# Tuning a minibinder against a CENP-V/GFA domain protein

The target is a CENP-V/GFA domain-containing protein from an Oceanospirillaceae bacterium.

Target sequence: MPNTQTISGSCLCGQVKYKATAVPLFQAHCHCDDCRKNCGSAFAALVFVPAESLNWQGETKTYSHKADSGHTMTKHFCSNCGSQLFGENDAKADRMHIKVGTLDDANWFHPQCNVWASSRLPSTAINPDVKDFATMPTPPSKNNILAS

Starting binder: GNLSEDEQLDDFLYIIRVPIIQQYGDTELGEKVVALLKKYRDSDEFKEALIEELGFSEEQAEQTVAQVKFFYNN

All structures and binding effects here are model predictions, and experiments might show something different.

## 1. L37M/R41K/Y72Q

Q: Is L37M/R41K/Y72Q predicted to bind more strongly or more weakly than the reference, the best design so far?

A: More weakly, so the starting binder remains the reference. There, L37 in helix 2 rests against target I145, and loop residue R41 skims target residues 144–147. Y72, also in a loop, lies against target P139, N144 and L146 and hydrogen-bonds to the P140 backbone. The mutant cannot be placed reliably. Losing the aromatic ring may matter, but the mutations cannot be judged separately.

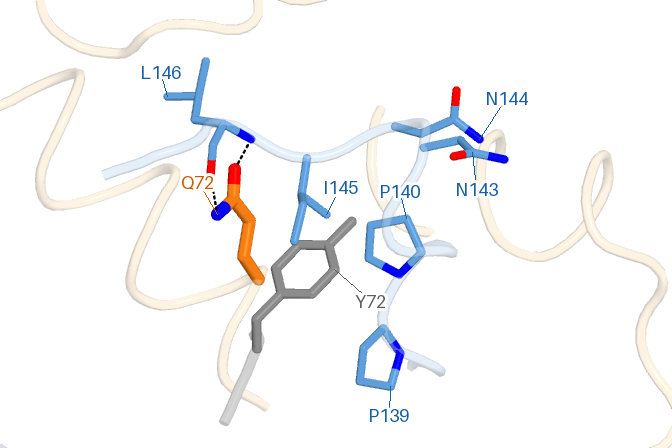
Y72Q near target P139, P140, N144 and L146, with the old side chain gray, the new one orange and target residues blue. Throughout, dashed lines are the polar contacts of just the one model drawn; only those that persist from model to model count as bonds in the text.

## 2. Q8R

Q: How would you categorise the predicted effect of Q8R: affinity-enhancing, affinity-reducing or affinity-neutral?

A: Affinity-reducing. Q8 in helix 1 only grazes target T138 and P140. A long, charged arginine may suit this proline-rich stretch poorly, but the mutant's binding geometry is too uncertain to tell.

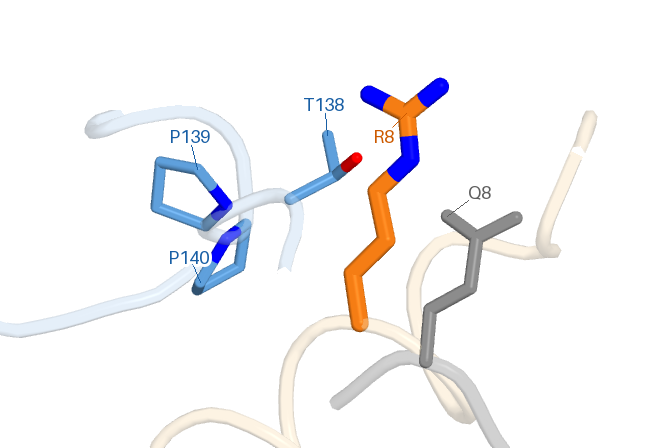
Q8R beside target T138, P139 and P140.

## 3. E5D

Q: Is predicted binding preserved in the E5D mutant?

A: No, it is reduced. E5, early in helix 1, makes only glancing contact with target S141. Aspartate keeps the charge on a shorter side chain, yet no dependable complex emerges. So faint a contact does not explain the loss.

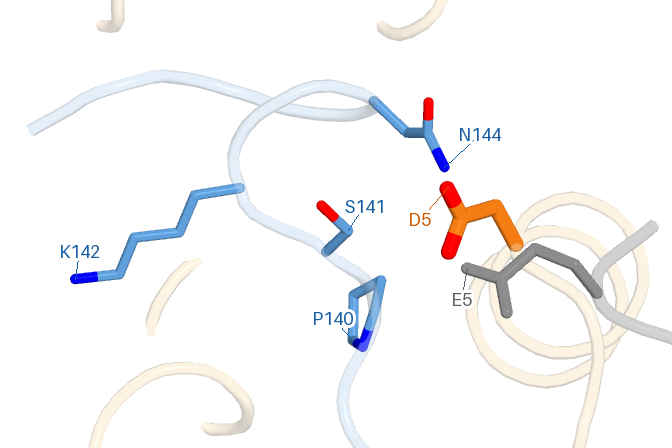
E5D near target P140, S141 and K142.

## 4. Q8A/Y24R/F71A

Q: Should we expect Q8A/Y24R/F71A to be a stronger or weaker binder than the reference?

A: Weaker. Besides trimming the peripheral Q8, it removes aromatic rings from helices 1 and 4: Y24 touches target P2, and F71 sits against target F26 and P137. Lost nonpolar surface is a plausible cause, though the mutant's placement is uncertain and no single mutation can be blamed.

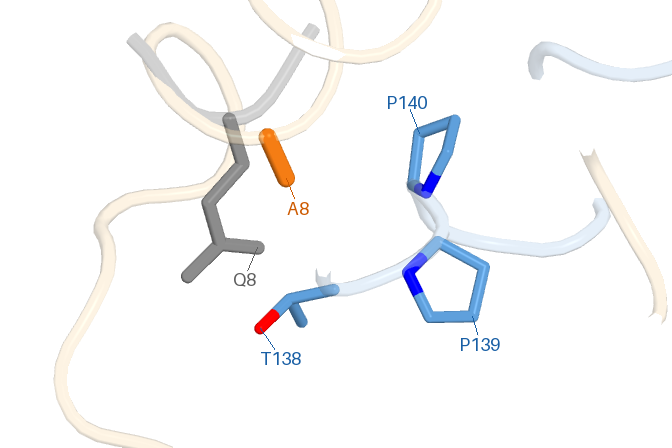
Q8A beside target T138, P139 and P140.

## 5. N73P

Q: Is N73P predicted to enhance affinity, reduce it or be neutral?

A: It is about neutral and is not kept. N73, in the binder's closing loop, just brushes target K92, and proline makes no lasting contact. Binder F71 picks up target P139 while binder I15 loses target F26, changes that may offset each other.

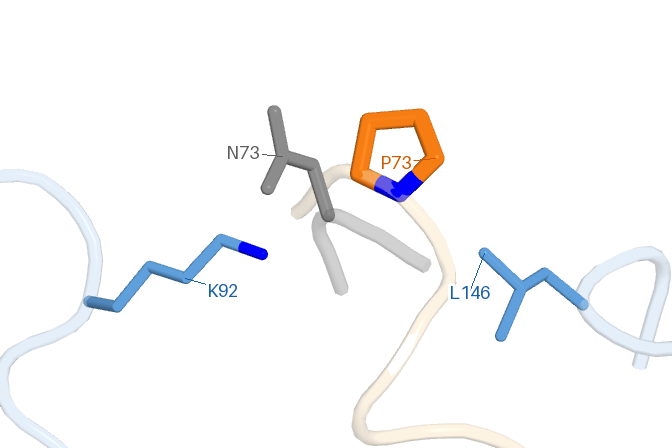
N73P near target K92 and L146.

## 6. L9A/Y14N/V68T

Q: Does L9A/Y14N/V68T preserve binding in the model?

A: No, it is greatly reduced. In helix 1, L9 leans on target P140, while Y14 lies along target K131 and hydrogen-bonds to the D129 backbone. V68 in helix 4 has no consistent partner on the target. The mutations shrink side chains or make them more polar, which could harm the interface or the binder's fold. Without a trustworthy complex, the cause stays open.

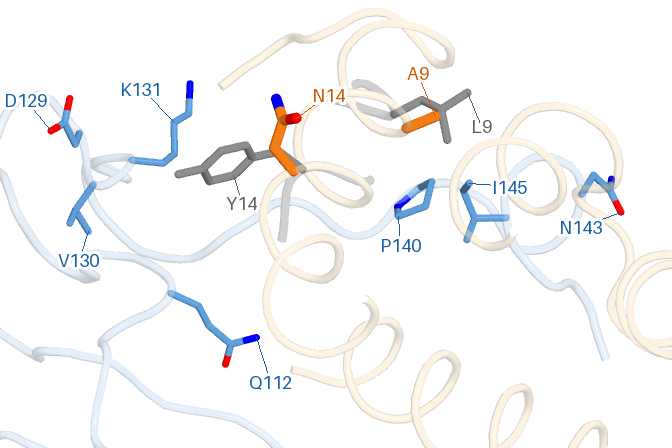
Y14N and L9A with target D129, K131, P140 and I145.

## 7. Q8E

Q: Is Q8E a stronger or weaker predicted binder than the reference?

A: Much weaker, and its position on the target is uncertain. Glutamate has nearly glutamine's shape, which suggests that the negative charge is the problem, perhaps because target T138 and P140 offer no countercharge. The original light contact alone does not explain so large a drop.

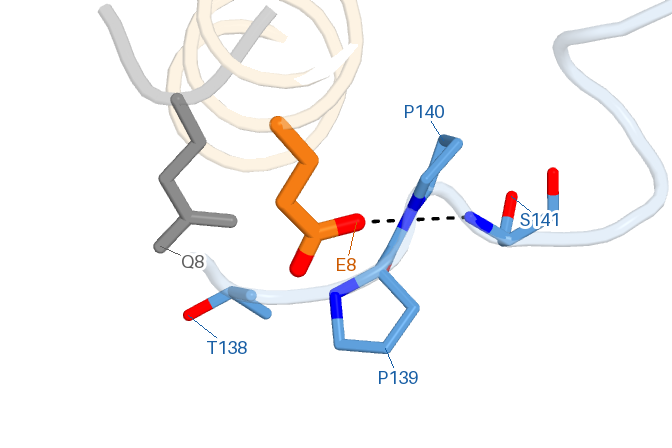
Q8E beside target T138, P139, P140 and S141.

## 8. Q8N

Q: Which category do the predictions give Q8N: enhancing, reducing or neutral for affinity?

A: Reducing. Asparagine keeps an uncharged amide near target T138 and P140, but on a shorter stem, and again the complex is poorly defined. Charge therefore cannot be the whole story here. Asparagine's lower tendency to form helices may contribute.

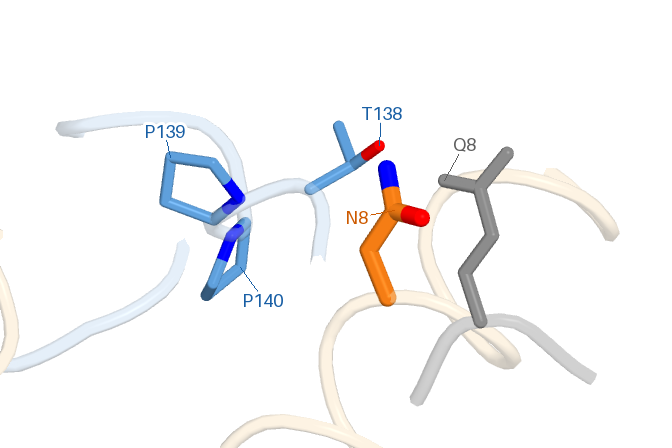
Q8N beside target T138, P139 and P140.

## 9. E5D/P19I/D42N

Q: Is binding expected to be preserved in E5D/P19I/D42N?

A: Preserved and greatly improved, so this mutant becomes the reference. I19 meets target Q112 as proline did, but restores a backbone NH within helix 1, which may make the helix more regular. Loop residue 42 trades its hydrogen bond to target S148 for simple contact, and D5 has no stable partner.

Binder I15 gains target C113 but loses F133 and its backbone hydrogen bond to Q112. Binder Q22 now touches target Q112 and bonds to the H110 backbone, while binder Y14 releases the target's D129 backbone. E5D was unfavorable alone, which points toward the other mutations or the combination without singling one out.

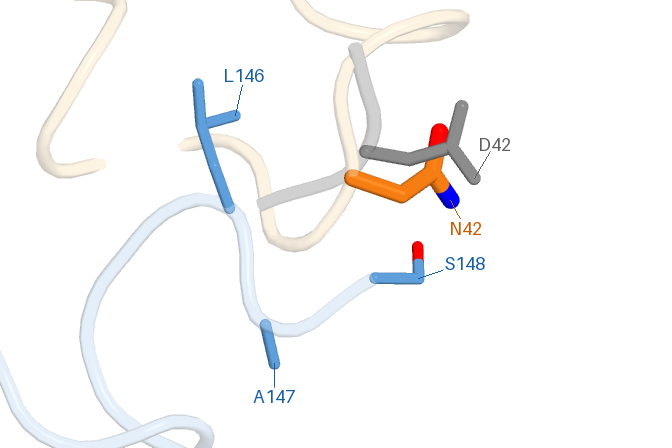
D42N beside target L146, A147 and S148.

## 10. Q8E/I19M/Q60E

Q: Does the model make Q8E/I19M/Q60E stronger or weaker than the new reference?

A: Much weaker. E8 still only skims target T138. M19 keeps target Q112 and reaches F26, while binder I15 exchanges target Q112 for F133. In helix 4, Q60 hydrogen-bonded to the target's M1 backbone. Glutamate lacks that amide donor, and the bond disappears. Q8E was already harmful alone, so the drop need not come from the other mutations.

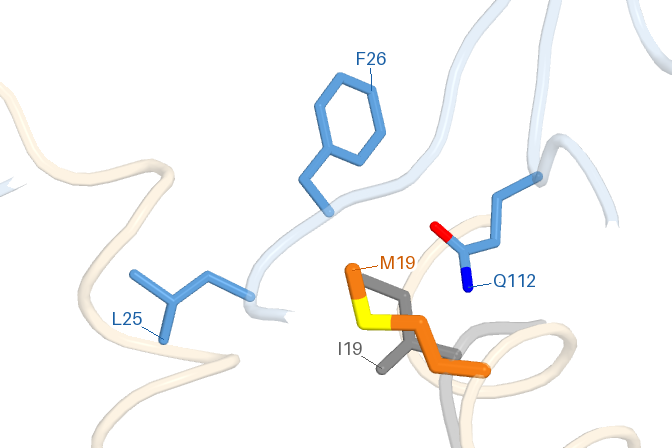
I19M near target L25, F26 and Q112.

## 11. Q23Y/Q63M/Y72Q

Q: Would you class Q23Y/Q63M/Y72Q as enhancing, reducing or neutral for predicted affinity?

A: Strongly reducing. Y23 in helix 1 keeps a backbone hydrogen bond to target N3 and now touches target P2 and V23. M63 in helix 4 loses glutamine's contact with target V23. Q72 hydrogen-bonds to the target's I145 and L146 backbone but gives up P139. Binder I15 and I19 both leave target Q112, and I15 also leaves C113. The new contacts apparently fail to compensate for this rearrangement.

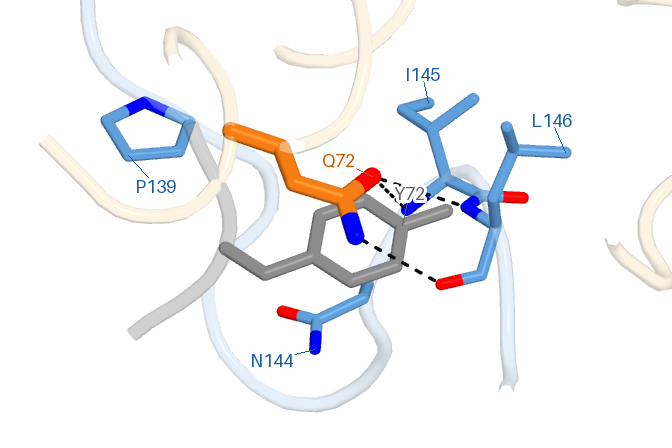
Y72Q with target P139, N144, I145 and L146, the old binder laid onto the new pose.

## 12. Q8L

Q: Does predicted binding survive Q8L?

A: Yes, it is essentially preserved, but the mutation is not adopted. Glutamine grazed target T138 and P139, whereas leucine settles against P140. An uncharged, helix-friendly side chain seems acceptable here, although the earlier single mutations at this position were tested on a different reference.

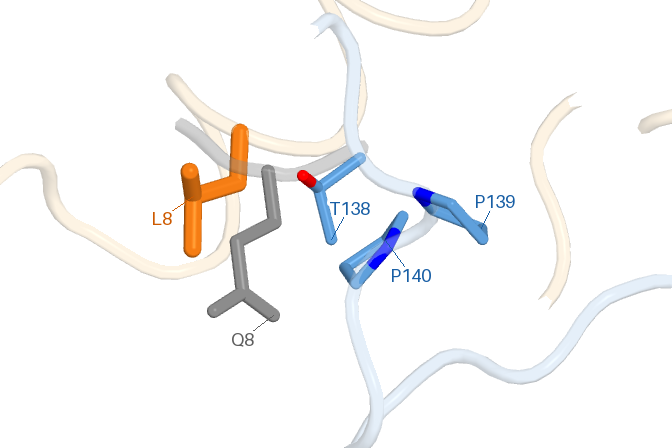
Q8L beside target T138, P139 and P140.

## 13. Q22Y

Q: Is Q22Y expected to bind more strongly or more weakly than the reference?

A: Far more weakly. Q22 in helix 1 hydrogen-bonds to the target's H110 backbone and lies against Q112. Tyrosine instead bonds to the target's W108 backbone and rests on H110, giving up Q112. The slender amide probably fits this site better than a bulky ring, even one that finds its own hydrogen bond.

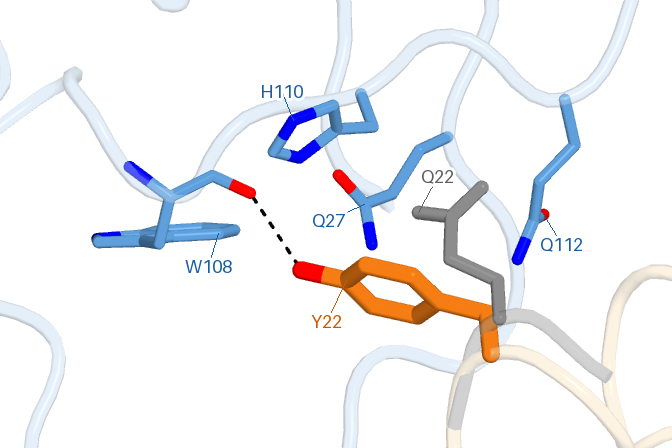
Q22Y near target W108, H110 and Q112.

## 14. D11N

Q: Is the computed effect of D11N affinity-enhancing, affinity-reducing or affinity-neutral?

A: Affinity-enhancing, and the mutation is carried forward. D11 in helix 1 formed a salt bridge with target K131 in the starting binder, but in the reference its steady partner is target F133. N11 keeps F133 and adds P137, and binder I15 regains F133. A neutral amide is probably easier than a carboxylate to hold against these nonpolar rings.

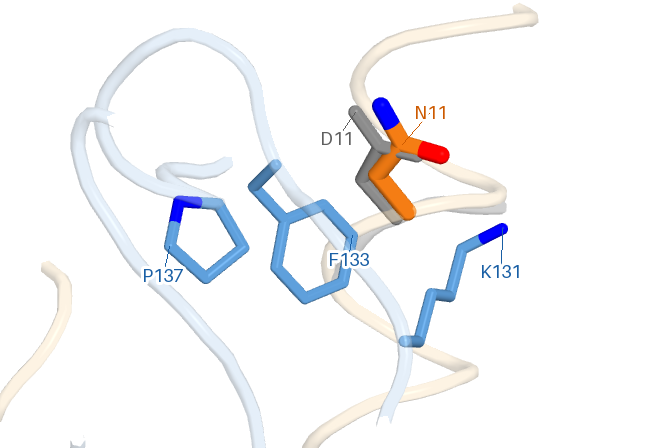
D11N near target K131, F133 and P137.

## 15. V18I

Q: Does V18I retain predicted binding?

A: Yes, essentially unchanged, and valine stays. Both β-branched side chains sit against target Q112 from helix 1. Isoleucine's extra carbon finds no new partner, which may be why it brings no gain.

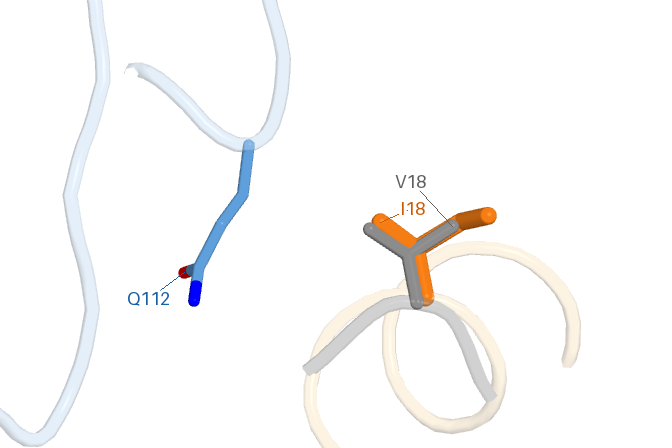
V18I beside target Q112.

## 16. Q63N

Q: Is Q63N a stronger or weaker binder than the reference in the model?

A: Stronger, and it becomes the reference. The shorter amide in helix 4 touches target V23 just as glutamine did, while binder Y72 loses a backbone hydrogen bond to target K92. These contacts do not account for the improvement.

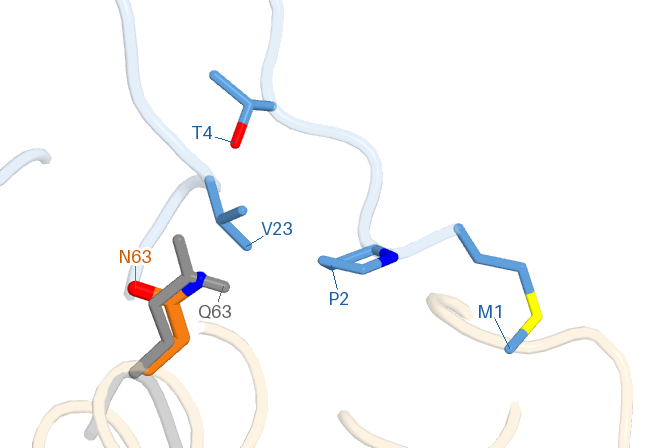
Q63N near target M1, P2, T4 and V23.

## 17. F71V

Q: How should F71V be classed for predicted affinity: enhancing, reducing or neutral?

A: Strongly reducing, so F71 stays. Its ring extends from helix 4 to target F26, M136 and P137, whereas valine holds no persistent contact. Helix 1 contacts also shift, with binder I15 losing target Q112. This hydrophobic patch appears to need a large side chain, consistent with the earlier mutant containing F71A.

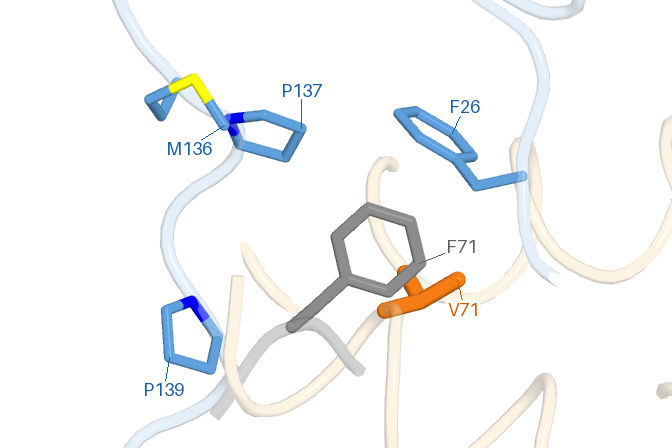
F71V near target F26, M136, P137 and P139.

## The resulting design

The best design is E5D/D11N/P19I/D42N/Q63N. It is predicted to bind far better than the starting binder, with a confidently modelled interface.

Final binder: GNLSDDEQLDNFLYIIRVIIIQQYGDTELGEKVVALLKKYRNSDEFKEALIEELGFSEEQAENTVAQVKFFYNN

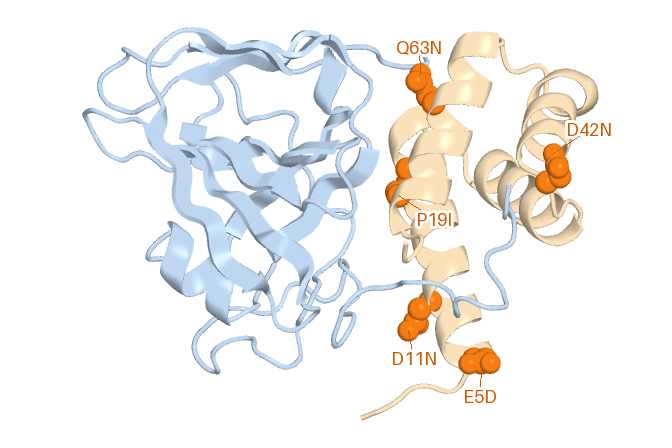
The whole final complex, with the target pale blue, the binder pale orange and side chains that differ from the start as orange spheres.

## What this target wants

The predictions favor large hydrophobic side chains around target F26. Binder F71 covers F26, M136 and P137, and shrinking it is costly. Binder F70 meets target L25, F26, F48 and R95, and binder I15 spans target F26, Q112, C113, F133 and P137, though neither was mutated. Along the target's C-terminal stretch, binder L9, F12, L37 and Y72 supply further nonpolar contact, and the mutants that changed any of them, always in combination, fared worse.

Around target Q112, the models favor valine or isoleucine at binder position 18, glutamine at 22 and, as part of a combined change, isoleucine at 19. Asparagine is preferred at binder position 11, facing target F133 and P137, and at 63, facing target V23. Binder position 8 accepts glutamine or leucine.

The predictions argue against charge or asparagine at binder position 8, tyrosine at 22 and a small side chain at 71. They also caution against counting on a new contact, since several mutants gain one and still lose predicted affinity.